Client: The target is 8-oxo-dGTP diphosphatase, with this sequence: MKRVHIVAGIIFNPEKKQIYITKRPDHAHKGGFWEFPGGKVEKNESAVDAIERELFEEIGIHDLRSEVFQHFDFDYSDKALSFDFFVVHSFIGTPFCKEGQQGRWVNVENLADYSFPEANIPVVKSVMKHFYFEK

The starting minibinder is: SSEIERLLAAVRRTVAGSSNPRERARALRELIAVHERGEAEVRAAKAASGGDTDELDRQYVGLTQDKEKAKTKLLLAEDMTDEQFRRLVRRQ

Co-folded model of the target and the binder:
Amino acid sequence: MKRVHIVAGIIFNPEKKQIYITKRPDHAHKGGFWEFPGGKVEKNESAVDAIERELFEEIGIHDLRSEVFQHFDFDYSDKALSFDFFVVHSFIGTPFCKEGQQGRWVNVENLADYSFPEANIPVVKSVMKHFYFEK
Amino acid sequence: SSEIERLLAAVRRTVAGSSNPRERARALRELIAVHERGEAEVRAAKAASGGDTDELDRQYVGLTQDKEKAKTKLLLAEDMTDEQFRRLVRRQ
Repeated sequence: MKRVHIVAGIIFNPEKKQIYITKRPDHAHKGGFWEFPGGKVEKNESAVDAIERELFEEIGIHDLRSEVFQHFDFDYSDKALSFDFFVVHSFIGTPFCKEGQQGRWVNVENLADYSFPEANIPVVKSVMKHFYFEK
Repeated sequence: SSEIERLLAAVRRTVAGSSNPRERARALRELIAVHERGEAEVRAAKAASGGDTDELDRQYVGLTQDKEKAKTKLLLAEDMTDEQFRRLVRRQ
């Protein structure tokens, strides 16, 4: 099973109280789940370059000040994934979804009220623990 | 089914009424199990259907979404102090 490398952004607003999340418009099988914006790392691309490229392409932000927050592997029945989640502390641009997705700023303390895919559950817990409960 | 809906409502009340993280976690495990039963019922109904499954698909997605939220809340409850629990409950 080949492991696909994914990067995703935990994007804070300037007040550091809200995180930008997106919802795919796919209504077939997994429509309605929220996710952290991001995508696949391309061949010969660093994770840092990938998150900059992906966030620009998906939501129009760039010049990120970011750092790796959490890395983990996750195996679905049909694919193996490796994740690098970046905390994005600042950026240039105003996030907007370019391809029909919904985008939303959500308070960190409310993050567990949004439906994320199973692979994202540990990072949702870690984000809430680190940025809400441990403050 | 109406039985699943009644069970979900009852267990949600148990989650809402929990007074500490251990009680919350026990109730959330039950909530997840009821959602899994609901998912299995919808899968069986889809397999028996000879036609349009749009409503069954929506029901399945809803059950799965709520189950994943419950799983997130379970992980939090399993690792939460009493103080963190009180902060979370007051927010809700």

Consultant: All structures and binding effects discussed here are computational predictions, with no experimental measurements behind them.

Client: Does the candidate with Y60L, K69I and K71M gain or lose affinity compared with the starting design?

Consultant: It gains predicted affinity and becomes the best design so far. All three edits lie in the binder's third helix. I69 rests against target D113, Y114 and S115, as the lysine did, while M71 stays against target I121 but gives up a salt bridge to E118. Position 60 makes no stable contact either way. Nonpolar side chains may be cheaper to bury here, though no edit can be credited alone.

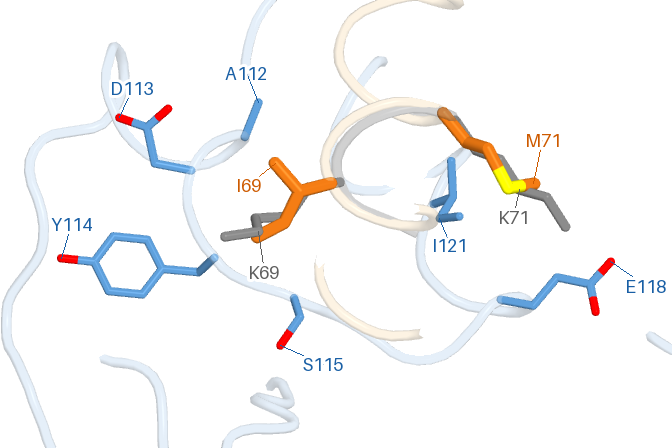
K69I and K71M near target D113 to S115, E118 and I121, with old side chains gray, new ones orange and target residues blue. These views use one predicted model apiece and draw its polar contacts as dashes; only those that persist from model to model count as bonds in the text.

Client: If V61L with L75H were built, would it beat the best design so far?

Consultant: Probably not; they are predicted to be even, so neither edit is kept. Position 61 goes from grazing target G31 to lying against F33, and position 75 shifts from target K125 to I121. Contacts seem to be traded with little net gain.

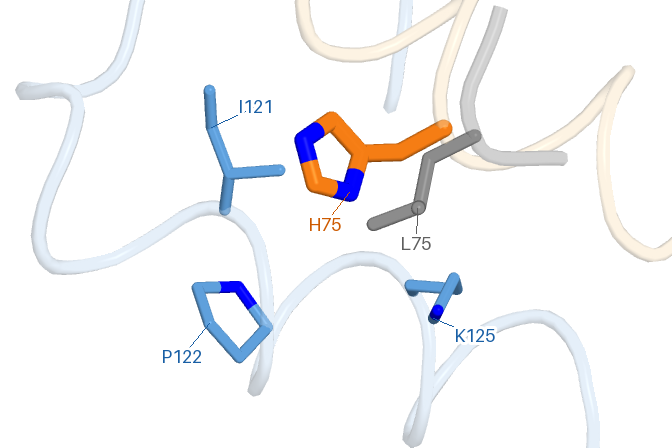
L75H with target I121, P122 and K125.

Client: V61T and I69W: keep or toss?

Consultant: Toss; predicted binding is much worse, and the binder has no reliable placement on the target. Tryptophan may be too bulky where isoleucine fitted against target D113 to S115, but without a trustworthy structure that is conjecture.

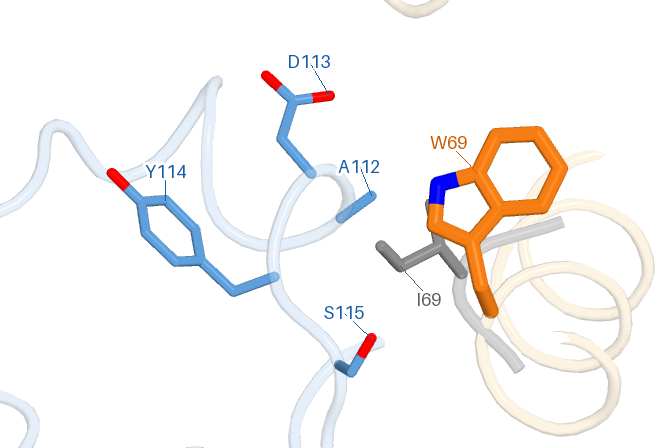
I69W beside target A112 to S115.

Client: Is the effect of E68P with L76E enhancing, neutral or detrimental?

Consultant: Strongly detrimental in the prediction, again without a dependable bound arrangement. E68 lay against target F33, and L76 against K125 and M128. Proline tends to disrupt a helix, and glutamate puts a charge on a largely nonpolar contact, so either could be responsible.

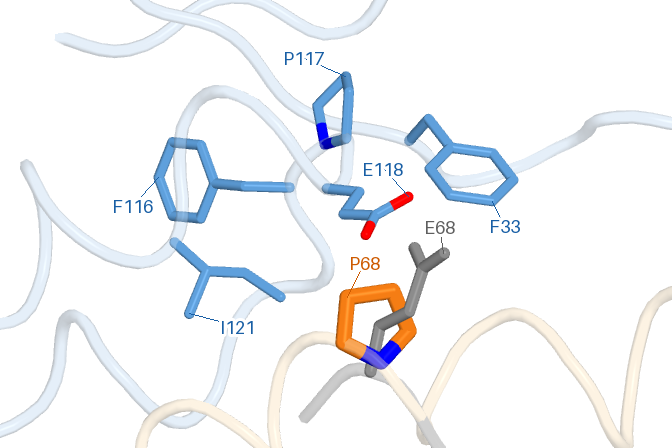
E68P overlaid on the earlier design's pose, with target F33, F116 to E118 and I121.

Client: Does affinity rise or fall with V61Y, E68M and L76F?

Consultant: Predicted affinity falls sharply, so these are dropped. Y61 settles against target G31, M68 reaches E118 as well as F33, and F76 adds target A112 and F133 to the leucine's partners. The extra contacts don't explain the loss, although larger side chains may fit less comfortably.

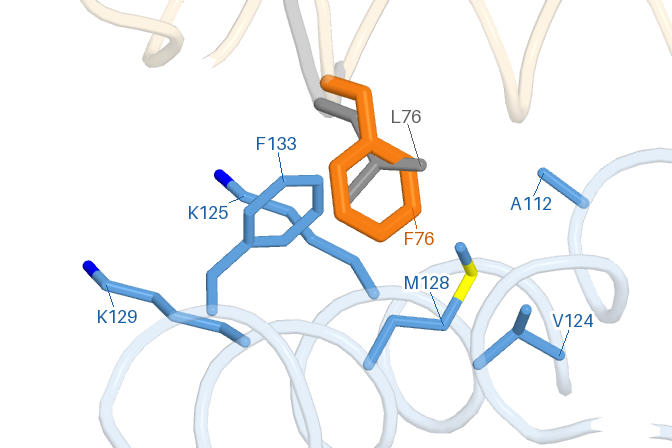
L76F among target A112, K125, M128 and F133.

Client: Would a candidate with E68N and Q84E outdo the best design so far?

Consultant: Most likely, yes, by a wide predicted margin, and both edits carry forward. Where E68 leaned on target F33, N68 hydrogen-bonds to the backbone of F116 and touches I121. It also removes a negative charge near target E118. In the binder's fourth helix, E84 keeps the glutamine's contact with target F133 and adds a salt bridge to K129. Both look favorable, but this candidate cannot separate them.

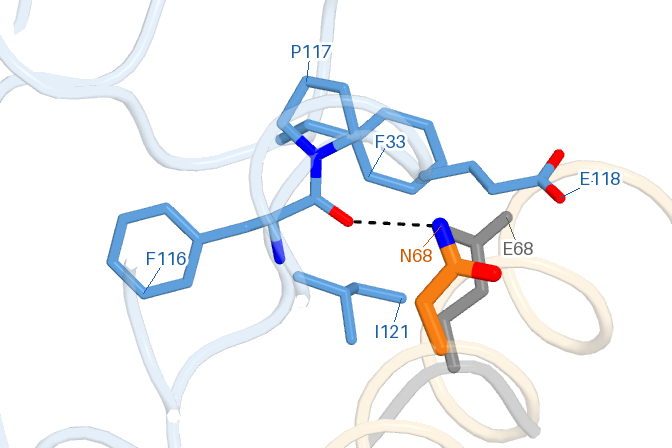
E68N with target F33, F116 to E118 and I121.

Client: Keep or toss T64R, M80Q and E84S?

Consultant: Toss; modelled binding worsens. R64 stays on target F33 and gains a salt bridge to E118. However, Q80, in the loop after the third helix, only brushes the target F133 ring that methionine lay against, and S84 loses both F133 and K129. Uncovering that ring plausibly costs more than the new charge pair returns.

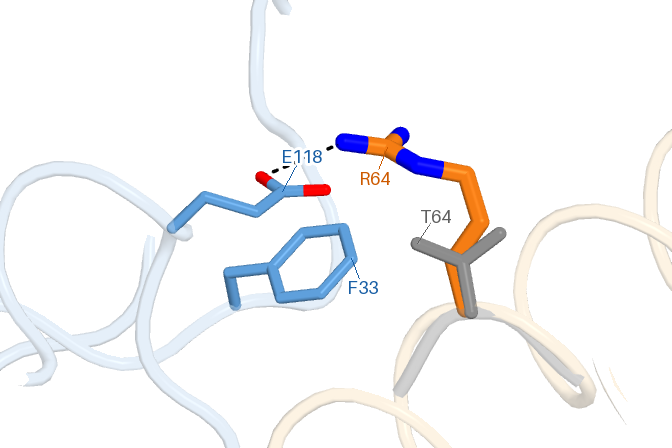
T64R with target F33 and E118.

Client: How would you classify D79E with E84Q?

Consultant: Neutral in the prediction, so the best design so far stands. E79, in the third helix, keeps the aspartate's salt bridges to target K125 and K129, losing only a backbone hydrogen bond. Q84 still touches target F133 but has no salt bridge to K129. That bridge appears dispensable, which points to N68 as the larger part of the earlier gain.

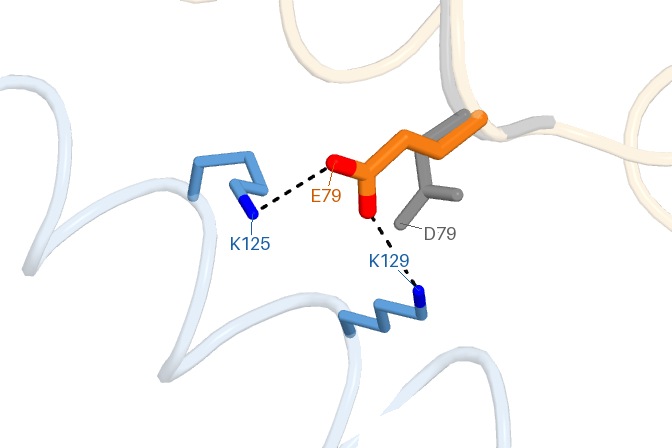
D79E with target K125 and K129.

Client: Does the candidate with E84K and R87K gain or lose affinity?

Consultant: It loses a great deal of predicted affinity and is set aside. K84 gives up the bridge to target K129 and hardly reaches F133. R87, also in the fourth helix, lay against target F133 and hydrogen-bonded to its backbone, whereas K87 holds no lasting contact. Repulsion from target K129 and the loss of arginine's broad hydrogen-bonding tip could both contribute.

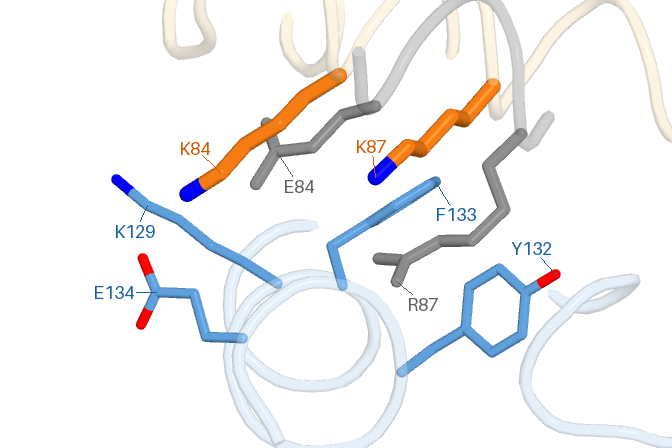
E84K and R87K near target K129 and Y132 to E134.

Client: Would E84D with Q92E bind better?

Consultant: Probably not; the prediction is a tie, and neither is adopted. The shorter D84 keeps target F133 but loses the bridge to K129, again suggesting that it is optional. Binder R87 picks up contacts with target Y132, and position 92, at the binder's tail, stays unengaged.

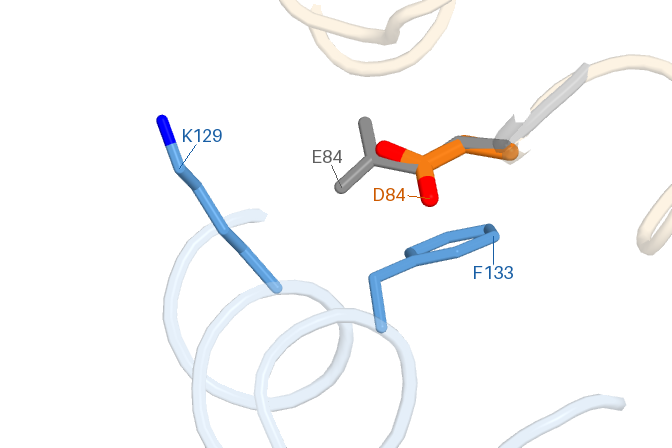
E84D with target K129 and F133.

Client: What about M71K and E84Q, keep or toss?

Consultant: Either; predicted binding is about the same, so M71 and E84 stay. K71 restores the salt bridge to target E118 and touches I121 as methionine does, while Q84 keeps F133 without bridging to K129. Either long side chain seems to serve at 71, hinting that the first candidate's gain arose elsewhere, perhaps at I69.

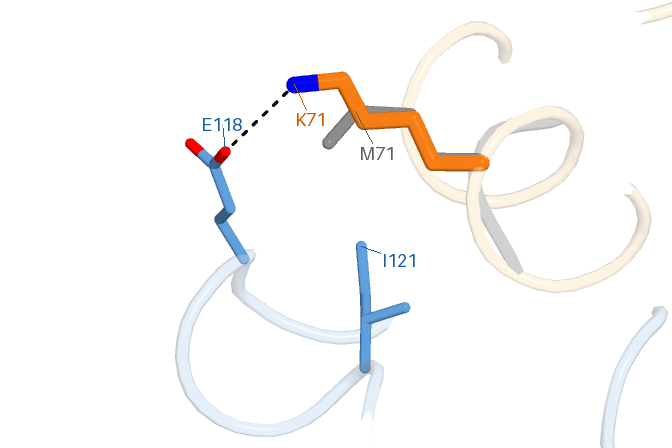
M71K with target E118 and I121.

Client: Are T64S and Q65P enhancing, neutral or detrimental together?

Consultant: Detrimental, by the prediction, and not retained. In the third helix, S64 loses most of the threonine's contact with target F33. P65 still touches that ring but gives up the glutamine's hydrogen bond to the target G32 backbone and its contact with S115. Proline may also distort the helix.

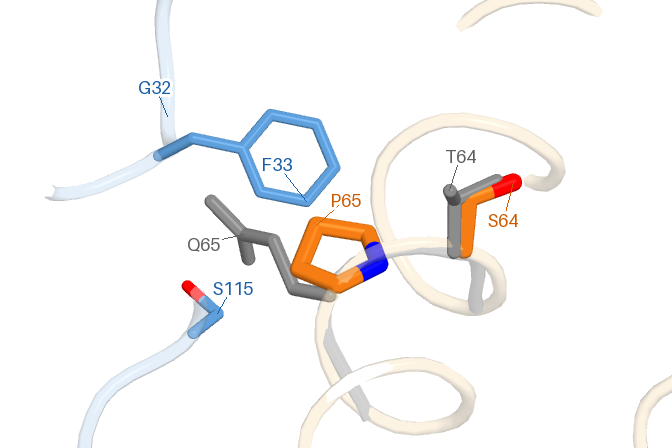
Q65P and T64S with target G32, F33 and S115.

Client: Which way does affinity move with L76W and E84R?

Consultant: Steeply down in the model, so both are discarded. W76 keeps target M128 but leaves K125 for K129 and F133. R84 loses its hold on the target, and binder R87 loses its hydrogen bond to F133. Binder E83 now pairs with target K129, evidently without making up the difference. Bulk at 76 and positive charge at 84 are both suspects.

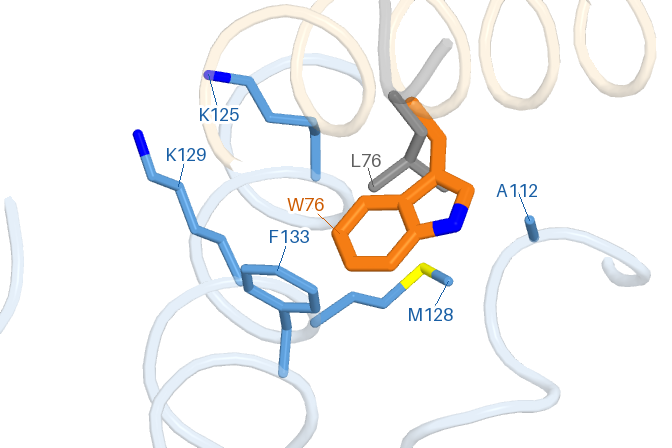
L76W among target K125, M128, K129 and F133.

Client: Would I69T with D79Y beat the best design so far?

Consultant: Probably not; it is expected to fall far short and goes no further. The smaller, polar T69 only skims the target stretch that isoleucine covered. Y79 lies against target K125 but cannot form the aspartate's salt bridges to K125 and K129. Snug packing and charge pairing are lost together, which likely explains the size of the drop.

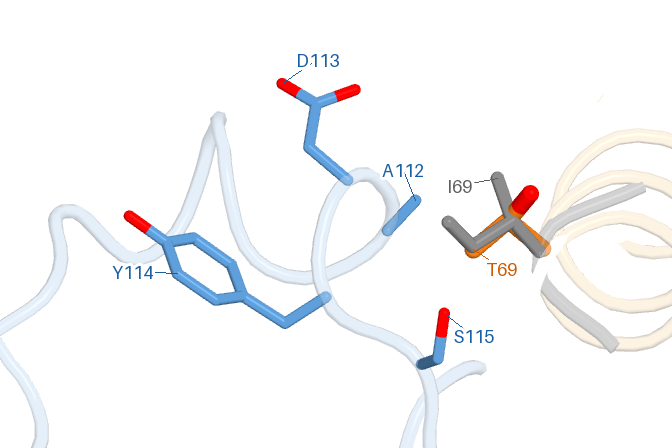
I69T beside target A112 to S115.

Client: Do I keep or toss I69V, R87V and Q92V?

Consultant: Toss; computed binding weakens. Valine at 69, one carbon shorter, keeps target D113 and S115 but loses Y114. V87 gives up the arginine's hold on target F133 and just grazes Y132, while position 92 remains free. Both interface valines seem too short.

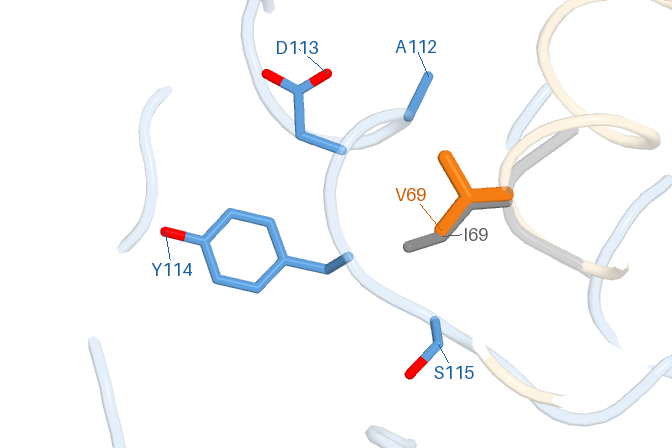
I69V beside target A112 to S115.

Client: How do Q65L, E84W and R87W rate?

Consultant: Detrimental to predicted affinity, so they are left out. L65 lies against target G32, F33 and S115, exchanging the side-chain hydrogen bond to G32 for a backbone one to S115. The tryptophans both touch target F133, but the salt bridge from 84 and the hydrogen bond from 87 disappear. Added nonpolar surface apparently does not replace those polar contacts.

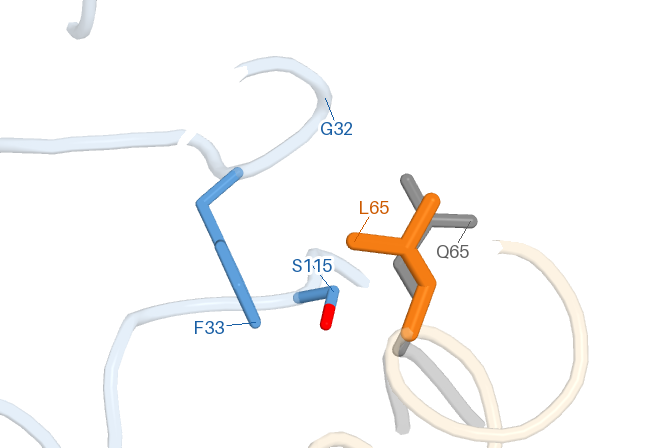
Q65L with target G32, F33 and S115.

Client: Is affinity gained or lost with Q65N, I69W and D79E?

Consultant: Lost, heavily, in the prediction, and none is kept. N65 preserves the hydrogen bond to target G32 and adds bonds to S115. But W69 makes only glancing contact and loses target Y114, E79 forms neither salt bridge, and binder T72 and K73 lose target V124 and A112. Since D79E was tolerated earlier, I suspect the tryptophan of displacing the helix.

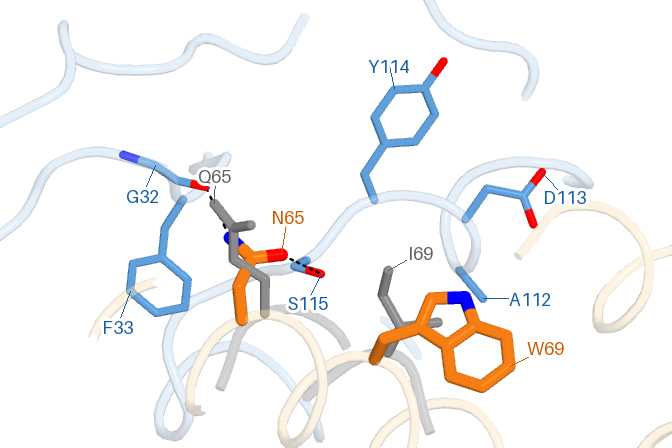
Q65N and I69W near target G32, F33 and A112 to S115.

Client: Would I69V with R87W come out ahead?

Consultant: Probably not; it is predicted to bind less well, so the best design so far stands. V69 again misses target Y114, and W87 lies against Y132 in place of the arginine's packing and hydrogen bond at F133. Either loss could matter.

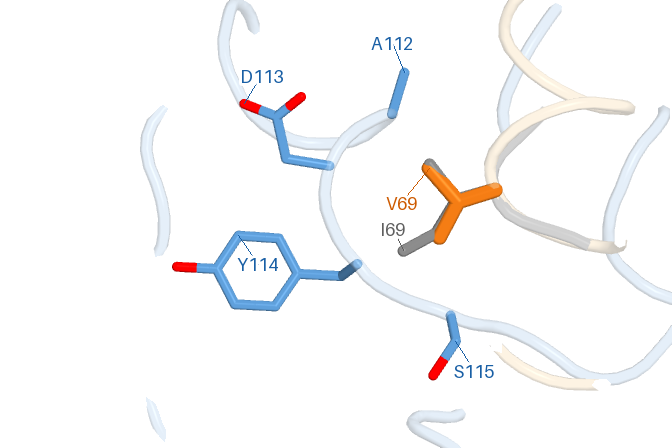
I69V next to target D113, Y114 and S115.

Client: Which design is best overall?

Consultant: The one combining Y60L, E68N, K69I, K71M and Q84E, with a confidently modelled interface and far better predicted binding than the start: SSEIERLLAAVRRTVAGSSNPRERARALRELIAVHERGEAEVRAAKAASGGDTDELDRQLVGLTQDKNIAMTKLLLAEDMTDEEFRRLVRRQ

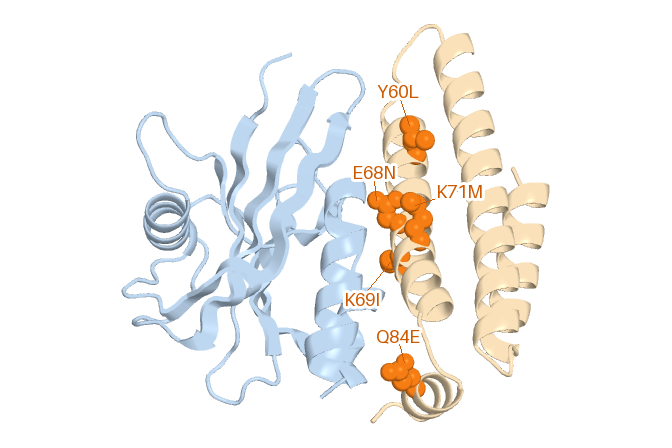
The final complex, with the target pale blue, the binder pale orange and side chains that differ from the start as orange spheres.

Client: What does this target want from a binder?

Consultant: The predictions favor a third helix that supplies hydrogen bonds to the target's backbone, from Q65 to G32 and from N68 to F116, with T64 against target F33. They favor medium-sized nonpolar side chains at 69 and 76: isoleucine against target D113 to S115, and leucine against K125 and M128. An acid at 79 suits target K125 and K129, while M80, R87 and L88 gather around target F133, with the arginine also bonding to its backbone. Position 71 accepts methionine or lysine, and 84 accepts glutamate, aspartate or glutamine.

They disfavor proline in the third helix, large rings at 69 or 76, smaller residues at 69, positive charge at 84 and replacing R87. Because the edits came in groups, these preferences are inferences, and added contacts alone are no guarantee of better predicted binding.